Client: A binder for the protein-export protein SecB faces a mixed surface: a strand edge with backbone groups to pair, and beside it greasy patches interspersed with charges. Which side chains suit it?

The target sequence is MANTPETTSGNGEGAAAAPGTGDGAPAQPPLTINAQYIKDLSFEAPSAPGIFKEMQNRQPDINVNVNVQATPLGDNAYEVVLVTRAECKLAESTAFLTELSYGGVFTLNVPQEHLRPVLLIECPRILFPFARHILANTTREGGFLPLMLGPIDFVAMYQRHAQQQQDQQQAAAGGDQGGSVA

The starting minibinder is NGTESIGGEQQVYFGMLSLEVLENTIEFLEDAMNDEEIRRSLSREEKEELLRVFEELYDRFYDHYDGDDDEDYLEALEEFERLIEEYRRRI

The two are predicted to dock like this:
């Protein structure tokens, strides 16, 4: 709907916003990023300083876990939080442990059937490069080589979640114990 | 309607100077150079610090490379160096 009741128009009824090809009514964008912020950031190096010498001669293993949270805020606004936890281990010793909750507020104007894919795939995809920078800088300031996260397949994460929901419904119907997703 | 959450374990790295990590580092630098939102979010001082970080990492990857018949590693090192030089020119 055109929202420009230009002057002489009595009731905001201006010309009906024609859905002009390529220059129609002022449509709201389907996704707007309103804010981005660190909700929580922690870093621990429980084996410092001794671990630094050991790491000169051995390469650690790093395990990274990623979660996405989406919370409605009203007025088509949502908070999406990308939670990344990384544990760097050298044999049995923890070199560092870090967790980042990186948030953004998004306004969405999409059909209902697209809401969850946008919130759980596109929004975290937008947040990820910023979260990756923060984690690299945090680990470097902690005295380690910067943690360089590889790309995350948010589509795959979303698809596994959908499968888990289906498995839980089947288990609630009295049969199959929904297996955990790995 | 409340919070919805999805997650799972996504990445395991064996070492911090592997080819996979070098490739991730290259992608990181490409994002810092070419992603408009990331570029706008970094001050000049932050870009200069990031450049120093990449230069230090290059030295560490280079020192780690021992010619263990890994031509892909050498190619990635050469690309990383080229991208660092390009980033230096742009900031």
């Amino acid at each position: 709907m055109a929202n420009t009741p230009e002057t002489t128009s009595g009731n905001g009824e201006g010309a009906a916003a024609a859905p002009g090809t390529g220059d129609g009514a002022p449509a709201q964008p389907p996704l707007t990023i309103n804010a981005q912020y660190i909700k929580d950031l922690s870093f621990e190096a429980p084996s410092a300083p001794g671990i630094f010498k050991e790491m000169q001669n051995r390469q650690p293993d790093i395990n990274v876990n990623v979660n996405v949270q989406a919370t409605p805020l009203g007025d088509n606004a949502y908070e999406v939080v990308l939670v990344t936890r990384a544990e760097c281990k050298l044999a049995e010793s923890t070199a560092f442990l870090t967790e980042l909750s990186y948030g953004g507020v998004f306004t969405l104007n999409v059909p209902q059937e697209h809401l969850r894919p946008v919130l759980l795939i596109e929004c975290p995809r937008i947040l990820f490069p910023f979260a990756r920078h923060i984690l690299a800088n945090t680990t470097r300031e902690g005295g380690f080589l910067p943690l360089m996260l590889g790309p995350i397949d948010f589509v795959a994460m979303y698809q596994r979640h959908a499968q888990q929901q289906q498995d839980q419904q089947q288990a609630a119907a009295g049969g199959d114990q929904g297996g955990s997703v790995a | 309607n409340g919070t919805e959450s999805i997650g799972g374990e996504q990445q395991v790295y064996f070492g911090m100077l592997s080819l996979e990590v070098l490739e991730n580092t290259i992608e990181f630098l490409e994002d810092a150079m070419n992603d408009e939102e990331i570029r706008r979010s970094l001050s000049r001082e932050e870009k200069e610090e990031l450049l120093r970080v990449f230069e230090e990492l290059y030295d560490r990857f280079y020192d780690h490379y021992d010619g263990d018949d890994d031509e892909d590693y050498l190619e990635a090192l050469e690309e990383f160096e080229r991208l660092i030089e390009e980033y230096r020119r742009r900031i």

Consultant: The structures and outcomes here are all computed, and none of these binders has been made or assayed. Each candidate is compared with the parent, the best design up to that point.

Client: What comes of changing the binder's F to R at position 14 and F to N at position 28?

Consultant: The pair is predicted to be neutral, so the parent stays. On the binder's second strand, R14 replaces packing against target D61 with a salt bridge. On its first helix, N28 hydrogen-bonds to target R132 but loses the ring's contacts with H133 and A136. A gain and a loss may cancel.

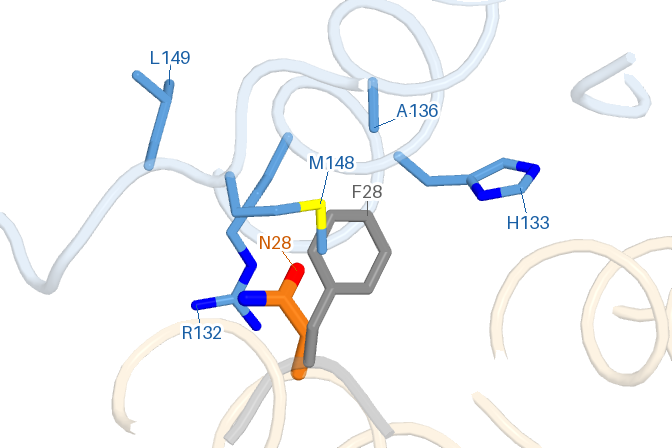
F to N at position 28 near target R132, H133 and M148, with the old side chain gray, the new one orange and target residues blue. In every panel, a dashed line is a polar contact in that particular model; the description keeps to bonds found in a majority of the models.

Client: And E to Q at position 9 with F to L at position 28?

Consultant: The modelled interaction gets much weaker. In the parent, E9 only grazes the target strand, while F28 lies against target R132, H133, A136 and M148. The candidate cannot be placed reliably, and neither substitution can be singled out.

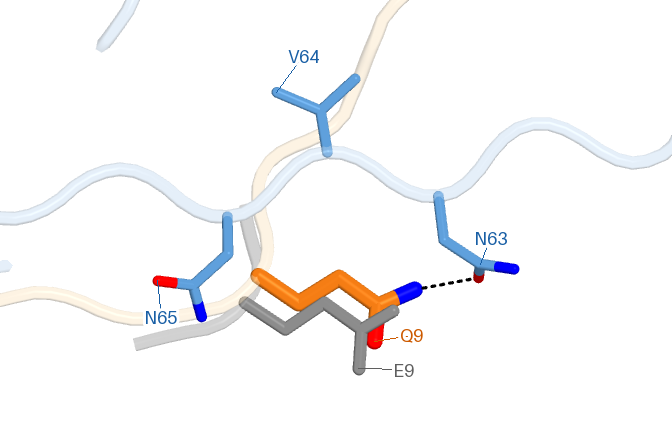
E to Q at position 9, beside target N63, V64 and N65.

Client: How about Q to I at position 10 and G to Y at position 15?

Consultant: They are predicted to be strongly deleterious, leaving the binding geometry uncertain. Binder Q10 has little contact in the parent, but loop residue G15 pairs its backbone with target P60. That loop may need glycine's flexibility, though the pair cannot establish this.

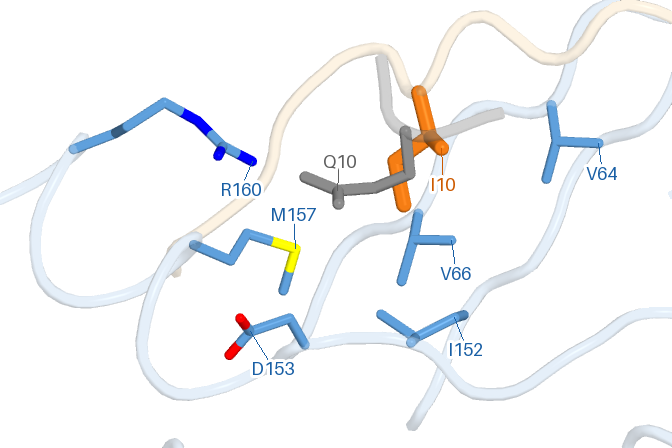
Q to I at position 10, with target V64, V66 and I152.

Client: What does L to I at position 50 do?

Consultant: It makes the modelled interaction far weaker. L50, on the binder's third helix, only brushes target H133, and the candidate has no dependable placement. The contacts do not explain the loss.

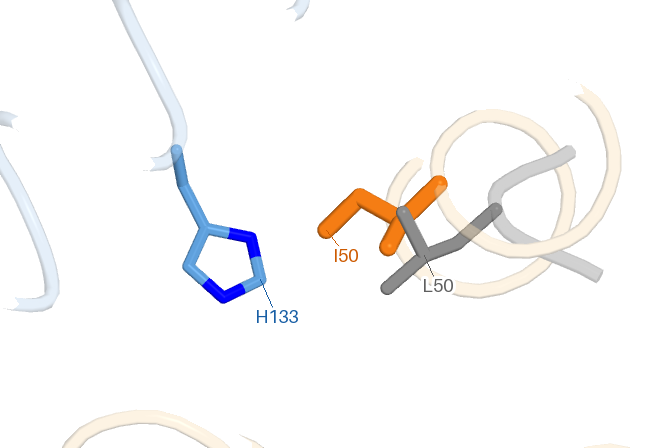
L to I at position 50, overlaid on the parent's pose near target H133.

Client: Suppose we take E to F at position 4 and Q to F at position 11.

Consultant: The predicted effect is strongly deleterious. In the parent, both strand residues pair with the target backbone; E4 also forms a salt bridge to target R116, and Q11 hydrogen-bonds to the backbone of P151. Phenylalanine side chains can supply neither polar link, a possible cause, but no trustworthy complex emerges.

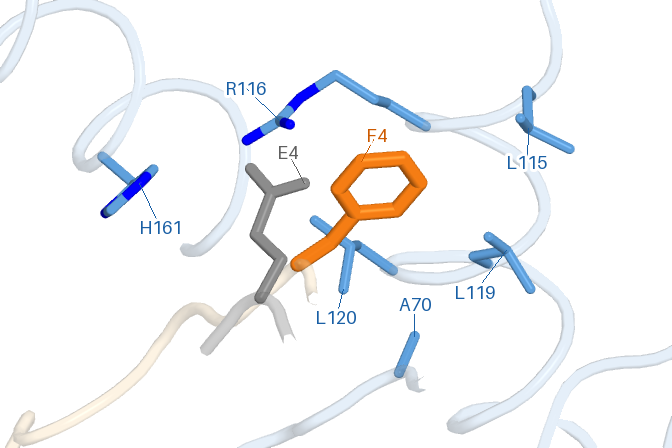
E to F at position 4, near target A70, R116 and L120.

Client: What about S to W at position 5 with Q to V at position 10?

Consultant: Predicted binding is much weaker, with no clear bound arrangement. Binder S5 and Q10 make only glancing contact in the parent, so lost contacts offer little explanation. Both candidates with a beta-branched residue at 10 fare poorly, but each carries another substitution.

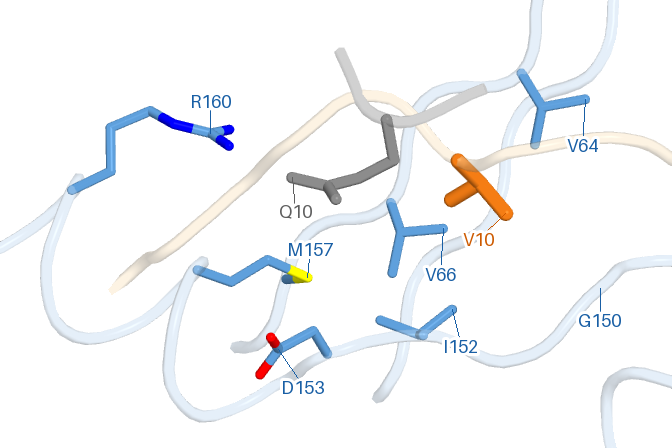
Q to V at position 10, with target V64, V66 and I152.

Client: And V to H at position 12 with F to K at position 14?

Consultant: The modelled interaction gets stronger, and this becomes the parent. Where binder V12 hardly reaches the target, H12 hydrogen-bonds to D61 and N63, and binder K14 replaces packing on D61 with a salt bridge. Polar side chains plausibly suit this polar, acidic stretch, though the credit is shared.

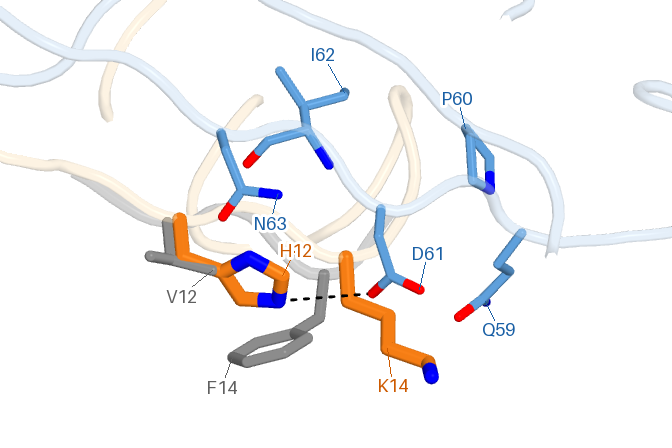
V to H at position 12 and F to K at position 14, by target D61 and N63.

Client: Does G to I at position 7 matter?

Consultant: It is predicted to be neutral and is not kept. Either residue in this binder loop merely skims target V66 and N67, so the added bulk finds little to hold.

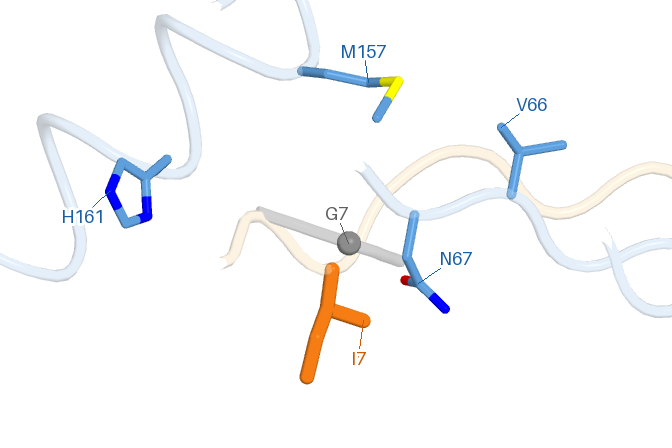
G to I at position 7, near target V66 and N67.

Client: How does N to D at position 24 fare?

Consultant: The modelled interaction gets weaker. N24, on the binder's first helix, hydrogen-bonds to the backbone of target M148 and rests against M148, L149 and G150. D24 exchanges all that for contact with P151. Aspartate lacks the amide's hydrogen-bond donor, which is probably what this target loop needs.

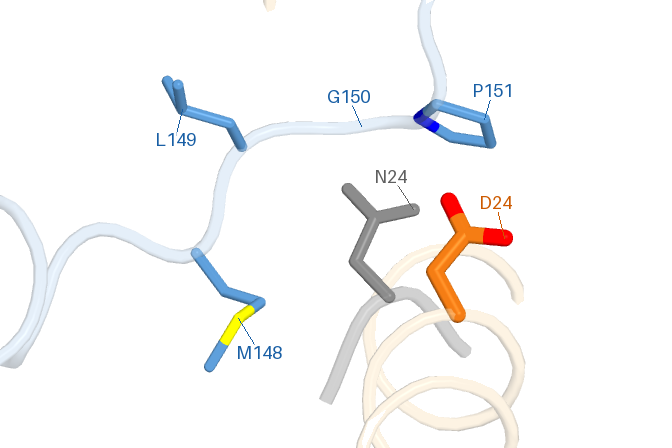
N to D at position 24, alongside target M148 through P151.

Client: What of F to R at position 28 with L to M at position 50?

Consultant: Together they are predicted to be strongly deleterious. Binder R28 loses the contacts with target H133 and A136 and brings a positive charge close to R132, while M50 touches H133 as leucine does. Binder R52 also ends up near target R140. Repulsion is a likely contributor, though neither substitution is isolated.

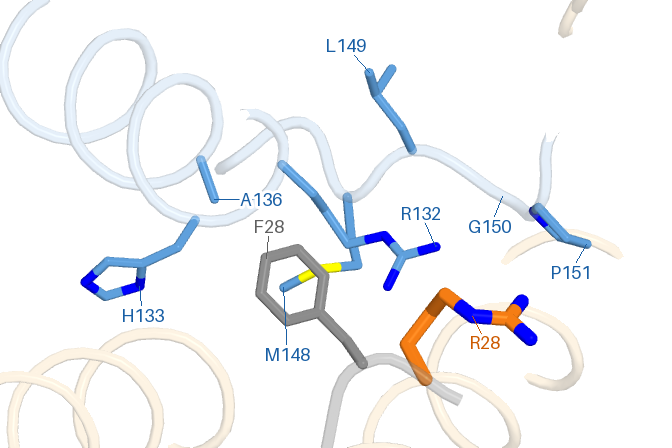
F to R at position 28, among target R132, H133, A136 and M148.

Client: And I to L at position 38?

Consultant: The modelled interaction gets much stronger, giving a new parent. On the binder's second helix, I38 contacts target P129 and F130, whereas L38 here contacts only F130, so the contacts do not account for the gain. Leucine generally sits more comfortably in a helix, which may help.

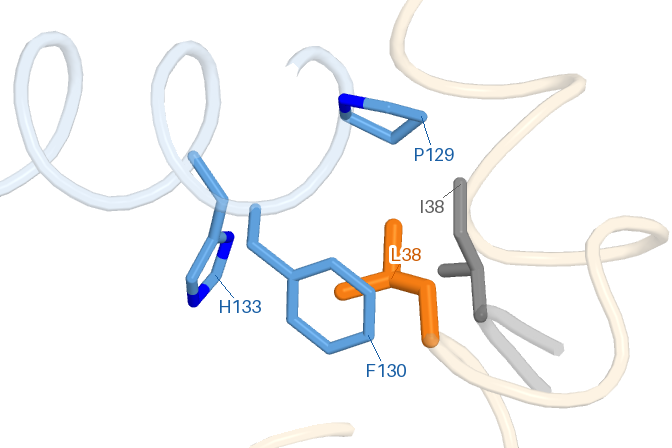
I to L at position 38, by target P129, F130 and H133.

Client: What happens with F to Y at position 28 and E to L at position 37?

Consultant: The pair is predicted to be beneficial, and both carry forward. Binder Y28 keeps the ring's packing and adds a hydrogen bond to target H133. Binder L37 lies against target F130, as glutamate does, but offers a more hydrophobic surface. Either or both could be responsible.

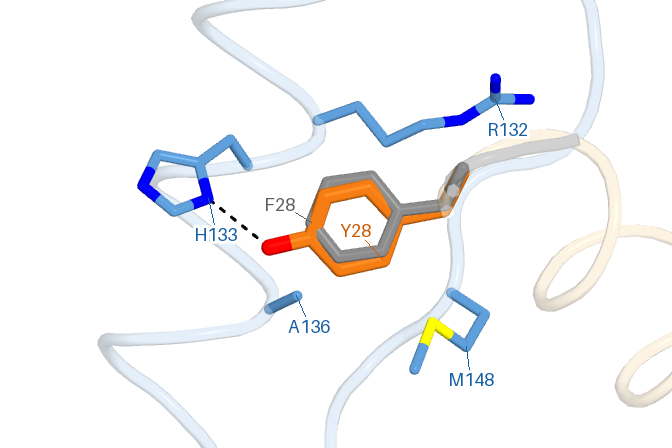
F to Y at position 28, among target R132, H133, A136 and M148.

Client: What if we go back from H to V at position 12?

Consultant: Predicted binding is about the same, and the parent keeps H12. Valine gives up the hydrogen bonds to target D61 and N63, so they seem dispensable here. K14 may matter more in the earlier pair, although the binder now differs elsewhere.

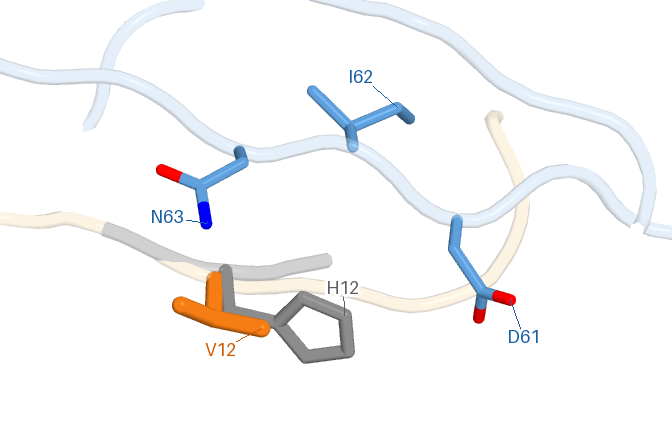
H to V at position 12, beside target D61, I62 and N63.

Client: How about L to E at position 37 with L to F at position 38?

Consultant: This is predicted to be neutral, so the parent stands. Binder E37 still touches target F130 and adds I33, while F38 covers target P129, F130 and H133, as L38 does in this parent. The patch appears to accept a ring, though opposing effects could be hidden.

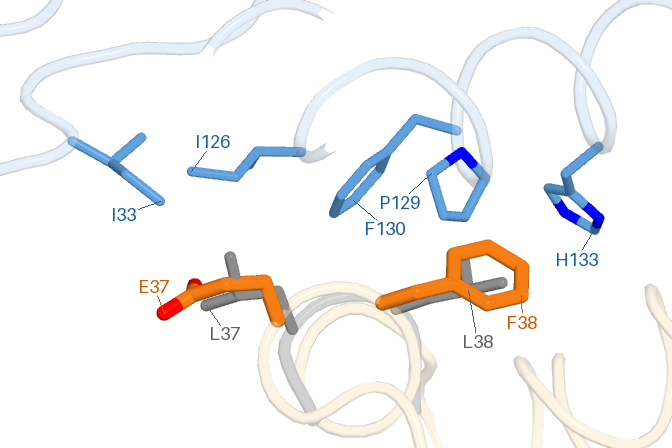
L to E at position 37 and L to F at position 38, near target I33, P129, F130 and H133.

Client: And G to R at position 2?

Consultant: The modelled interaction is essentially unchanged, and glycine stays. Near the binder's terminus, both residues make only passing contact with target A70, T71 and P72.

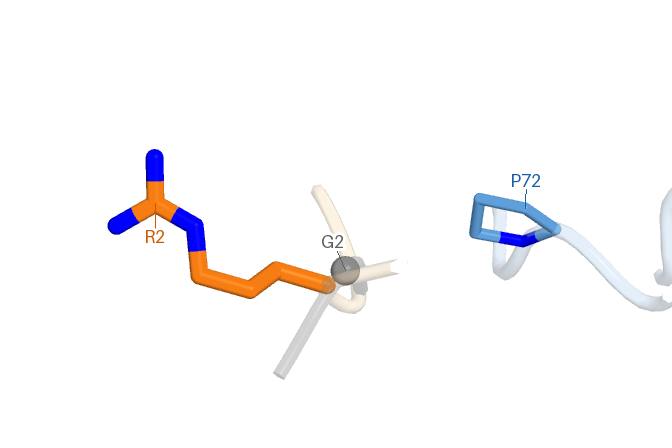
G to R at position 2, near target P72.

Client: What follows from E to G at position 9 with Q to F at position 11?

Consultant: The prediction is neutral, and neither is adopted. Backbone pairing survives at both positions. Binder G9 loses glutamate's packing and its salt bridge to target R160; F11 loses hydrogen bonds to target G150 and P151 but picks up V66 and I152. The ring may fill space that E9 vacates, which it could not do in the earlier F11 candidate.

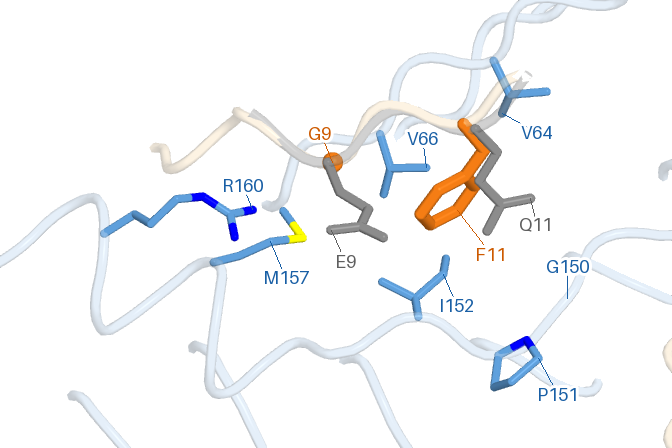
E to G at position 9 and Q to F at position 11, with target V64, V66, I152 and R160.

Client: What does G to Q at position 8 do?

Consultant: Modelled binding holds steady, and the parent is retained. Glutamine in this binder loop comes near target N65 and N67 but, like glycine, makes no substantial contact.

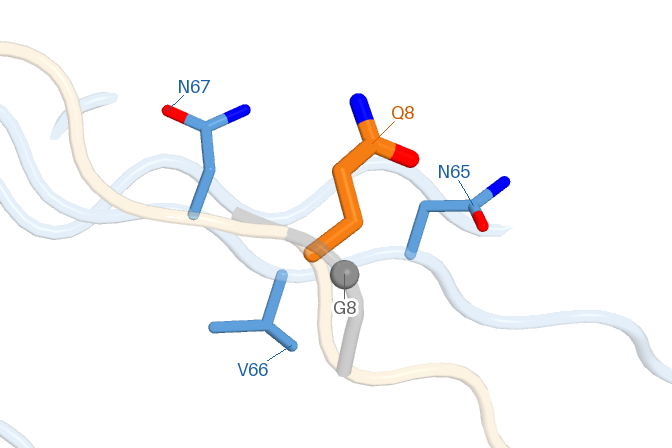
G to Q at position 8, beside target N65, V66 and N67.

Client: Which design comes out best?

Consultant: The one carrying H12, K14, Y28, L37 and L38, whose predicted interaction is far stronger than the starting binder's.

Its sequence is NGTESIGGEQQHYKGMLSLEVLENTIEYLEDAMNDELLRRSLSREEKEELLRVFEELYDRFYDHYDGDDDEDYLEALEEFERLIEEYRRRI

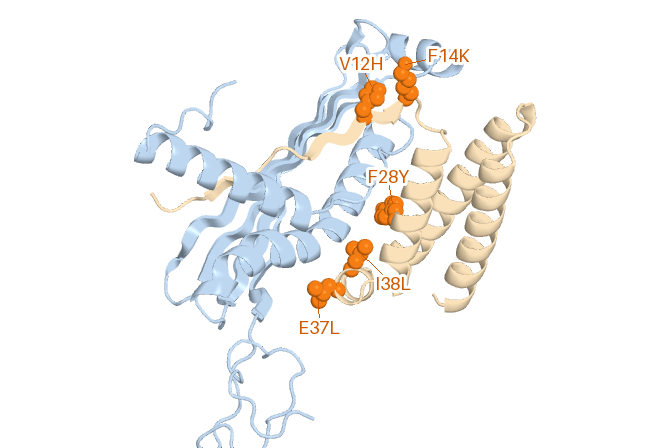
The whole final complex, with the target pale blue, the binder pale orange and side chains that differ from the start as orange spheres.

Client: So what does this target want from a binder?

Consultant: The predictions favor backbone pairing along target P60 to A70, through binder positions 4, 6, 9, 11, 13 and 15. In the best model, acidic E4 meets target R116, hydrophobic I6 lies against target V68, L120 and Y158, and polar residues occupy 12 and 14 near target D61.

On the binder's helices, they favor an amide at 24 for the backbone of target M148, an aromatic ring at 28 beside target H133, and leucines at 37 and 38 against target F130, with L38 the clearest single gain. Binder M16, L17 and V21 cover target L145 and M148, while acidic E27, D31 and E49 meet target R132 and R140.

They disfavor aspartate at 24 and isoleucine at 50. Paired substitutions also caution, less certainly, against arginine or leucine at 28, beta branching at 10, and aromatic replacements for E4, S5 or G15. The larger side chains tried at 2, 7 and 8 bring no predicted benefit.